User: The target is an ABM domain-containing protein from Bacillales. Its site spans helices, loops and several strands, and I have a 78-residue minibinder designed against it.

Target: MFVQMRKMTIAEGNSDKVVERFSKPGIIEEQEGFVDLTVMVKKVRRGEEEVIIQIRWESEQYWKRWEKSDAHIAGHKANLGKPKPEYIISSESGLYEVAAVKGPAK

Starting binder: MSKELKELLALLDEKGLEYPAKFLIVVDEAGLLDIPAVRKFKKALKAAKTDDEVRDVEEQMRRYFYQTYGDEDLTFNQ

The two are predicted to dock like this:
Amino acid sequence: MFVQMRKMTIAEGNSDKVVERFSKPGIIEEQEGFVDLTVMVKKVRRGEEEVIIQIRWESEQYWKRWEKSDAHIAGHKANLGKPKPEYIISSESGLYEVAAVKGPAK
Amino acid sequence: MSKELKELLALLDEKGLEYPAKFLIVVDEAGLLDIPAVRKFKKALKAAKTDDEVRDVEEQMRRYFYQTYGDEDLTFNQ
Repeated sequence: MFVQMRKMTIAEGNSDKVVERFSKPGIIEEQEGFVDLTVMVKKVRRGEEEVIIQIRWESEQYWKRWEKSDAHIAGHKANLGKPKPEYIISSESGLYEVAAVKGPAK
Repeated sequence: MSKELKELLALLDEKGLEYPAKFLIVVDEAGLLDIPAVRKFKKALKAAKTDDEVRDVEEQMRRYFYQTYGDEDLTFNQ
């Protein structure tokens, strides 16, 4: 199991915009080997906020197939050159092989 | 298409780096290509001797695309 993670630093009061954007039905969940997409919001009282988007794939090979797919590239073509939303301060990405999973006790 | 980009695309093809090549073509067609960055990655790929070094350059390119061209994952829900 392979995971792509994105961590986004969000201007105060704006995490709901990111959640809405990444929770809508889209193209990625139709891709072969897609497992799920999870949107997580860090609990903070004030100041900058944080949203993590975790995408699980059955294998790295399925993620690579998606990355180079015409559907993914068309998305870049449609969005390239548009101003970045002002509420997104920064973001970073990580790629992970799932090393272990613990299920609930029986 | 510039000579610099053509040379980088040839190196990317030789190394089997399909996604960076496709992304750079889209960036070039949009008129947003950064020639200094193209020269940097061309130099880095020429210097890469092992598969691990090639993978490191690919990761550098992904990070550069991500940071330079915005929230590229707008396509997750397109």

How do they meet?

Expert: The binder's second helix lies along the target from Glu67 to Leu80, while its fourth and fifth helices and tail reach toward the strands and target Phe22. These structures and all the binding effects, however plausible, are computed rather than measured.

User: Binder Arg63 has no stable contact, and Asp73, in the fifth helix, forms a salt bridge with target Arg6. How does Arg63Glu/Asp73Phe alter recognition?

Expert: Predicted recognition improves. Glu63 also lacks a partner, but Phe73 rests against target Phe22. Aromatic packing may outweigh the lost bridge, though neither replacement is tested alone. This mutant becomes the parent sequence.

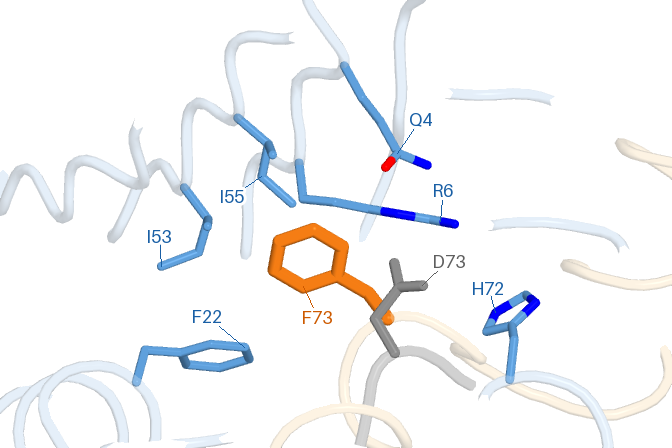
Asp73Phe near target Arg6 and Phe22, with the old side chain gray, the new one orange and target residues blue. Only one of the repeated predictions is pictured each time, with dashes for its possible hydrogen bonds; the text follows the consensus of the predictions, so the two can differ.

User: Binder Glu59 has no lasting contact, while Phe76 in the tail lies against target Phe22 and Ile55. Does Glu59Asn/Phe76Gly bind more poorly, as my colleague thinks?

Expert: No, it is predicted to bind more strongly. Both new residues only graze the target, but the binder shifts. Its Glu63 now pairs with target Arg6, and its Tyr66 hydrogen-bonds to target Gln4 instead of Ser91, while its Phe73 leaves target Phe22. Removing a bulky ring may permit this rearrangement. Both replacements carry forward.

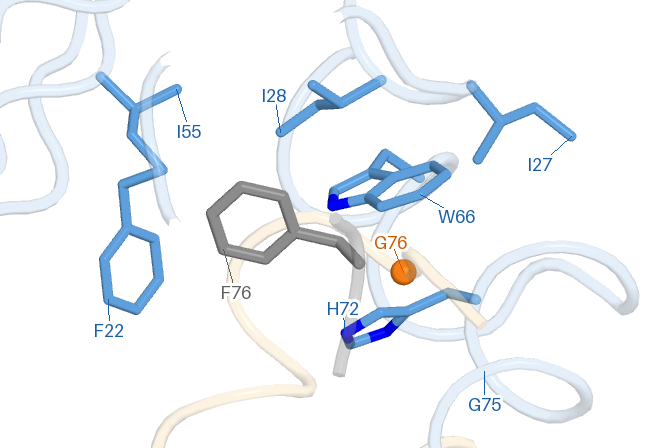
Phe76Gly among target Phe22, Ile27, Ile55 and Trp66.

User: In the binder's second helix, Phe23 touches target His76 and Val27 touches target Leu80. Should I prioritize Phe23Val/Val27Ile?

Expert: Yes, predicted binding rises. Val23 and Ile27 keep the same partners, so the contacts alone don't explain it; redistributing nonpolar bulk may improve the fit. Both join the parent sequence.

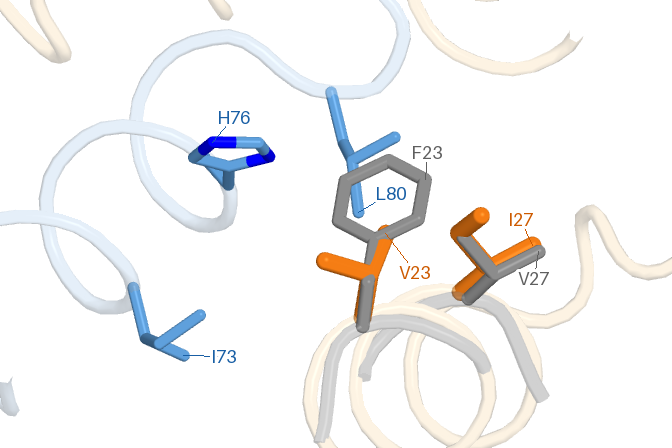
Phe23Val/Val27Ile beside target Ile73, His76 and Leu80.

User: Binder Glu63 pairs with target Arg6, and binder Leu74 now nestles against target Gln4, Arg6, Ile53 and Ile55. What does Glu63Ser/Leu74Arg do to recognition?

Expert: It worsens greatly in the prediction. The binder shifts, Ser63 loses the bridge, and Arg74 sits by target Asn79. A positive side chain probably suits neither the target's isoleucines nor its Arg6. The parent sequence stays.

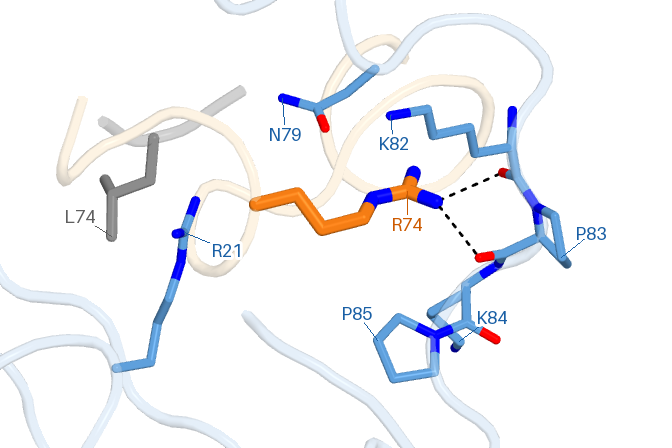
Leu74Arg near target Arg21 and Asn79, with the old binder overlaid on the new pose.

User: Binder Tyr19 contacts target Glu67, Lys68 and Ile73 and hydrogen-bonds to His76. Binder Gln78 touches target Ala78. Is Tyr19Thr/Gln78Asn weaker, as my colleague suspects?

Expert: Yes, it is predicted to be far weaker. No reliable bound arrangement emerges, so I can only infer that threonine is too short to replace the ring.

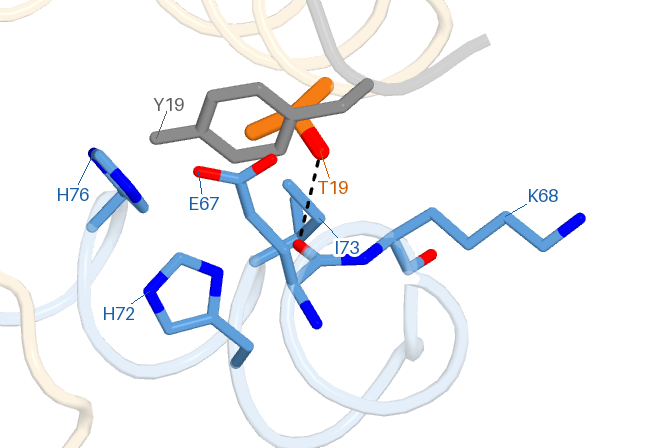
Tyr19Thr with target Glu67, Lys68, Ile73 and His76.

User: Binder Tyr19 and Val23 both lean on target His76. Is Tyr19Asn/Val23Thr worth prioritizing?

Expert: No, expected binding falls sharply. The placement is again too uncertain to assign contacts. Two small polar residues may cover this target helix poorly.

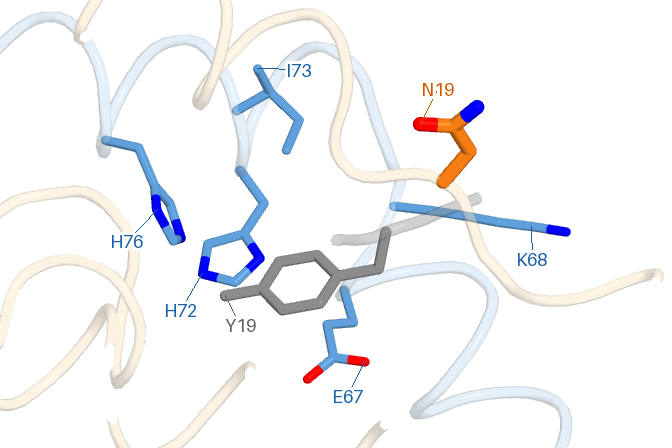
Tyr19Asn near target Ile73 and His76, with the mutant overlaid on the earlier pose.

User: Binder Asp13, in the first helix, has no regular partner, while Thr75 touches target Phe22. How does Asp13Glu/Thr75Ile affect recognition?

Expert: Modelled recognition is much worse. Glu13 remains unengaged, Ile75 moves to target Gly75 and Asn79, and binder Asp71 loses its bridge to target Arg6. The more hydrophobic side chain may favor a different seating of the fifth helix.

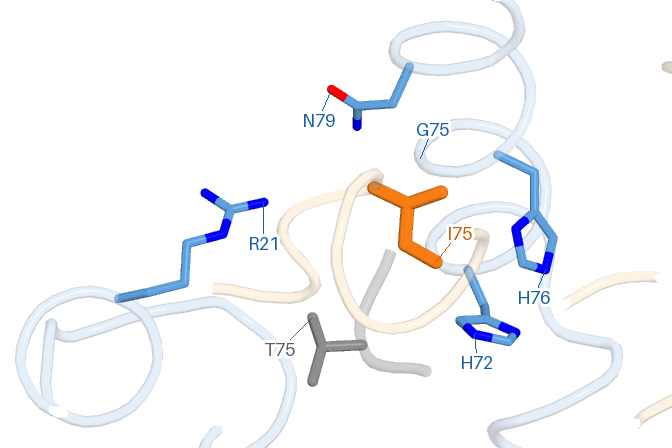
Thr75Ile near target Gly75 and Asn79, with the old binder on the new pose.

User: Binder Glu63 bridges to target Arg6, and binder Tyr69 covers target Leu80. My colleague expects Glu63His/Tyr69Asp to weaken binding. Do you agree?

Expert: Yes, the predicted loss is large. Asp69 still touches target Leu80 and hydrogen-bonds to His76, but binder His63 has no partner. The lost bridge and a charge beside leucine could both contribute.

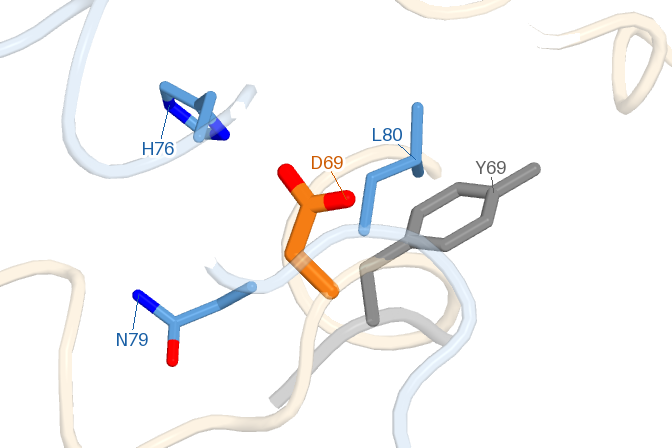
Tyr69Asp beside target His76, Asn79 and Leu80.

User: Binder Tyr19 reaches from target Glu67 to His76, and binder Phe73 now rests on target His76 and Leu80. Should Tyr19Asn/Phe73Thr be a priority?

Expert: No, computed binding drops steeply. Asn19 reaches only target Glu67, bonding to its backbone, and Thr73 loses target Leu80. New hydrogen bonds apparently cannot replace the packing of two rings.

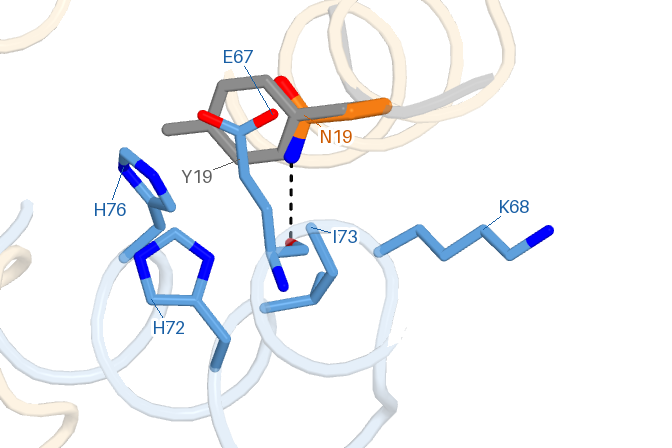
Tyr19Asn with target Glu67, Lys68 and His76.

User: Binder Asn59 grazes target Leu95. Binder Phe73, besides its packing, makes a backbone hydrogen bond to target His72. How does Asn59Arg/Phe73Tyr change recognition?

Expert: It is predicted to deteriorate badly. Neither new residue holds a contact. Tyrosine's hydroxyl may be hard to accommodate where phenylalanine sits, though Arg59 could also matter.

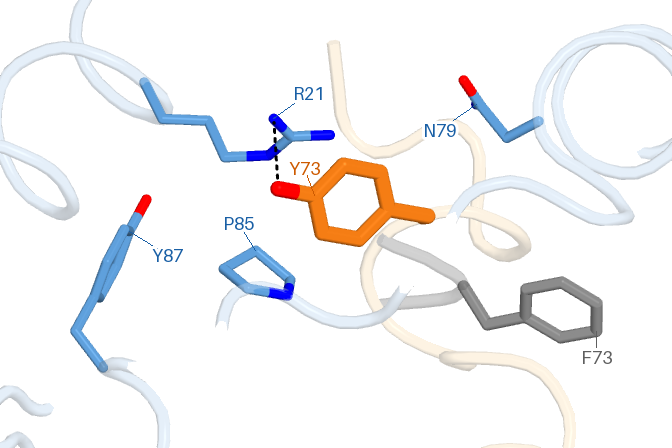
Phe73Tyr near target Arg21 and Asn79, with the old binder on the new pose.

User: Binder Gln67 hydrogen-bonds with target Lys84 and Ser91, and binder Thr75 meets target Phe22. Would Gln67Asn/Thr75Phe bind less well, as my colleague believes?

Expert: Yes, far less well by prediction. Asn67 loses both bonds. Phe75 spreads over target Arg6, Met8 and Phe22, but the binder shifts and its Glu63 bridge breaks. The larger side chain may displace useful contacts.

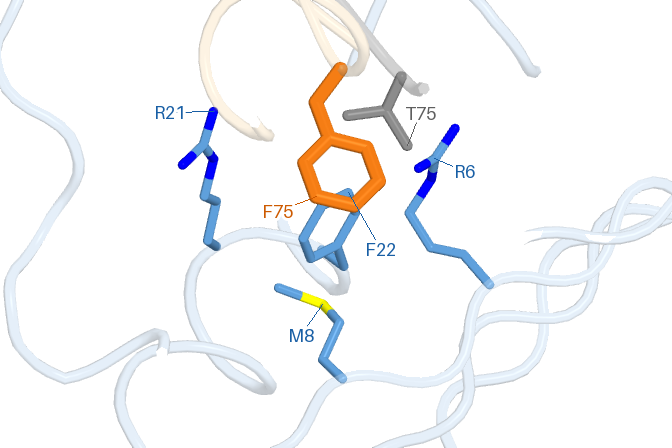
Thr75Phe near target Arg6, Met8 and Phe22, with the old binder on the new pose.

User: Binder Arg62 lies on target Trp63 and pairs with Glu67, while binder Glu72 pairs with target Arg21. Should I favor Arg62Lys/Glu72Gln?

Expert: No, predicted binding falls a long way. Lys62 keeps its salt bridge but loses the tryptophan, and Gln72 disengages. Arginine's flat end and glutamate's charge may both count.

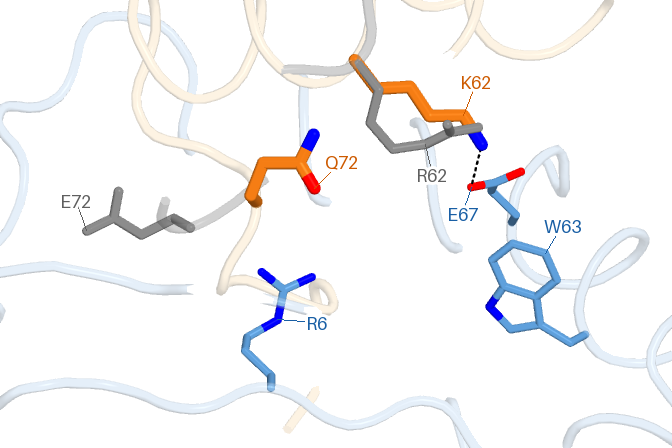
Arg62Lys/Glu72Gln with target Arg6, Trp63 and Glu67, with the old binder on the new pose.

User: Binder Asp71 engages target Arg6, Met8 and Ser91, and binder Gln78 touches target Ala78. What happens to recognition with Asp71Glu/Gln78Tyr?

Expert: Computed recognition worsens severely. In a shifted pose, Tyr78 reaches target Phe22, Ile28 and Ile55, while Glu71 moves to target Lys84 and Ile88. The longer acid may not fit aspartate's polar network, or the tail may pull it away.

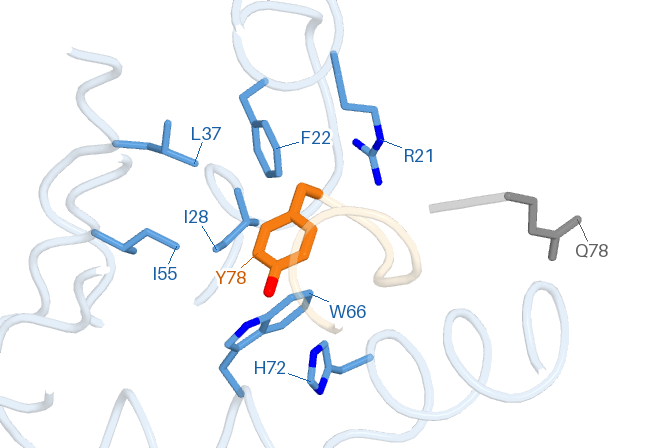
Gln78Tyr near target Phe22, Ile28 and Ile55, with the old binder on the new pose.

User: Binder Glu63 and Leu74 both meet target Arg6, the leucine also reaching Ile53 and Ile55. My colleague thinks Glu63Asp/Leu74Lys binds more poorly. Is that so?

Expert: Yes, modelled binding is much poorer. The pose changes, with Asp63 bonding to target Ser93 and Lys74 lying by target Gly75 and Asn79. Aspartate may be too short for the bridge, and lysine, like arginine, seems unsuited to leucine's place.

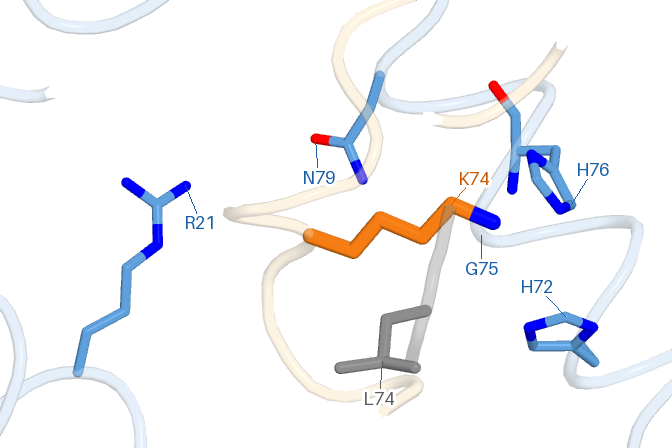
Leu74Lys near target Gly75 and Asn79, with the old binder on the new pose.

User: With binder Glu63 on target Arg6 and binder Phe73 on target His76 and Leu80, does Glu63Asn/Phe73Tyr deserve priority?

Expert: No, expected binding declines heavily. Asn63 trades the bridge for a bond to the backbone of target Ser93, and Tyr73 only brushes target Arg21 and Lys84. The hydroxyl is again suspect, though never tested alone.

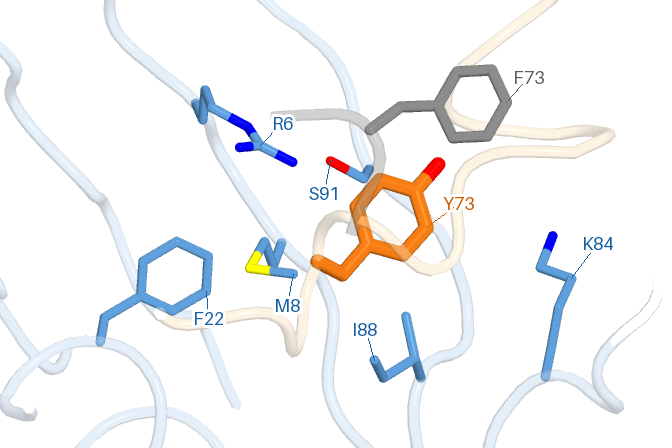
Phe73Tyr near target Phe22 and Lys84, with the old binder on the new pose.

User: Binder Leu74 sits against the target's strands, and binder Gln78 against target Ala78. How does Leu74Val/Gln78Leu alter recognition?

Expert: Predicted recognition suffers greatly. The binder shifts, leaving Val74 skimming target Arg21 as Leu78 settles on target Phe22 and Ile28. Valine is nonpolar but may lack leucine's reach.

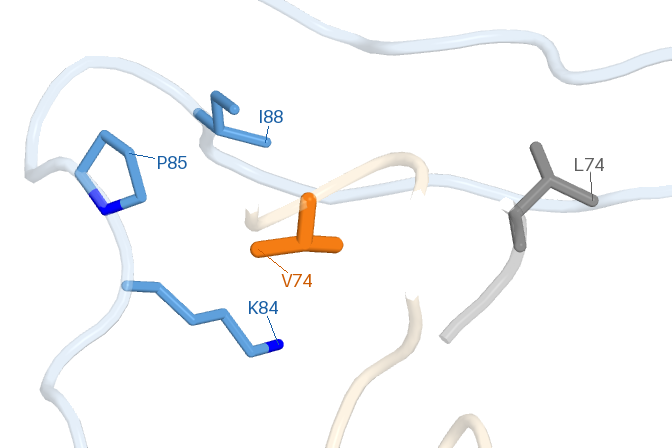
Leu74Val with target Lys84, Pro85 and Ile88, with the old binder on the new pose.

User: Binder Ile27 touches target Leu80, and binder Gln67 bonds with target Lys84 and Ser91. Is Ile27Leu/Gln67Tyr weaker, as my colleague supposes?

Expert: Yes, it is computed to be much weaker. Leu27 keeps its partner, and Tyr67 retains its backbone bond to target Lys84 but loses Ser91. That modest change doesn't fully explain so large a drop.

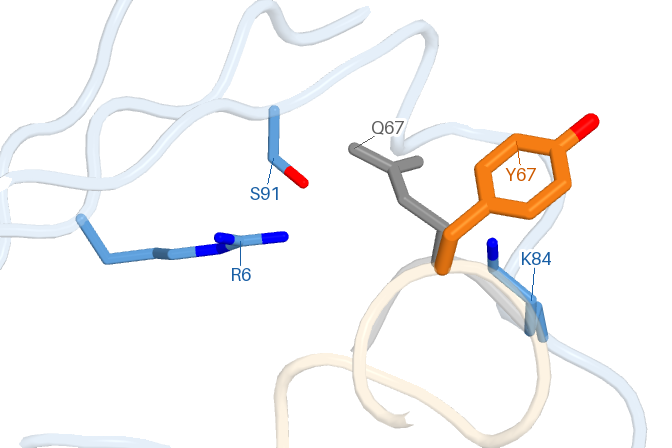
Gln67Tyr beside target Arg6, Lys84 and Ser91.

User: Which design ranks highest overall?

Expert: The parent sequence carrying Phe23Val/Val27Ile/Glu59Asn/Arg63Glu/Asp73Phe/Phe76Gly, which is predicted to bind far better than the start.

Its sequence: MSKELKELLALLDEKGLEYPAKVLIVIDEAGLLDIPAVRKFKKALKAAKTDDEVRDVENQMREYFYQTYGDEFLTGNQ

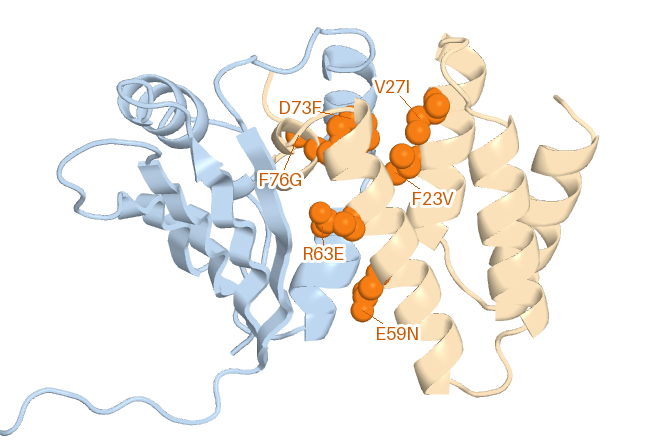
The whole final complex, with the target pale blue, the binder pale orange and side chains that differ from the start as orange spheres.

User: What does this target want from a binder?

Expert: Along the target's stretch from Glu67 to Leu80, the predictions favor aromatic and nonpolar cover from binder Tyr19, Val23, Ile27, Tyr69 and Phe73. Against the strands they favor binder Leu74 on target Ile53 and Ile55, followed by the small binder residues Thr75 and Gly76.

They also favor polar partners of suitable length: binder Glu63 and Asp71 for target Arg6, binder Glu72 for target Arg21, binder Arg62 for target Glu67, and binder Gln67 for the backbone of target Ser91.

In the binder, they disfavor small polar residues at 19, tyrosine or threonine at 73, positive or shorter side chains at 74, and extra bulk at 75. New hydrophobic contacts at 78 do not rescue mutants that lose their hold on the strands. Because the replacements come in pairs, each single-position preference remains an inference.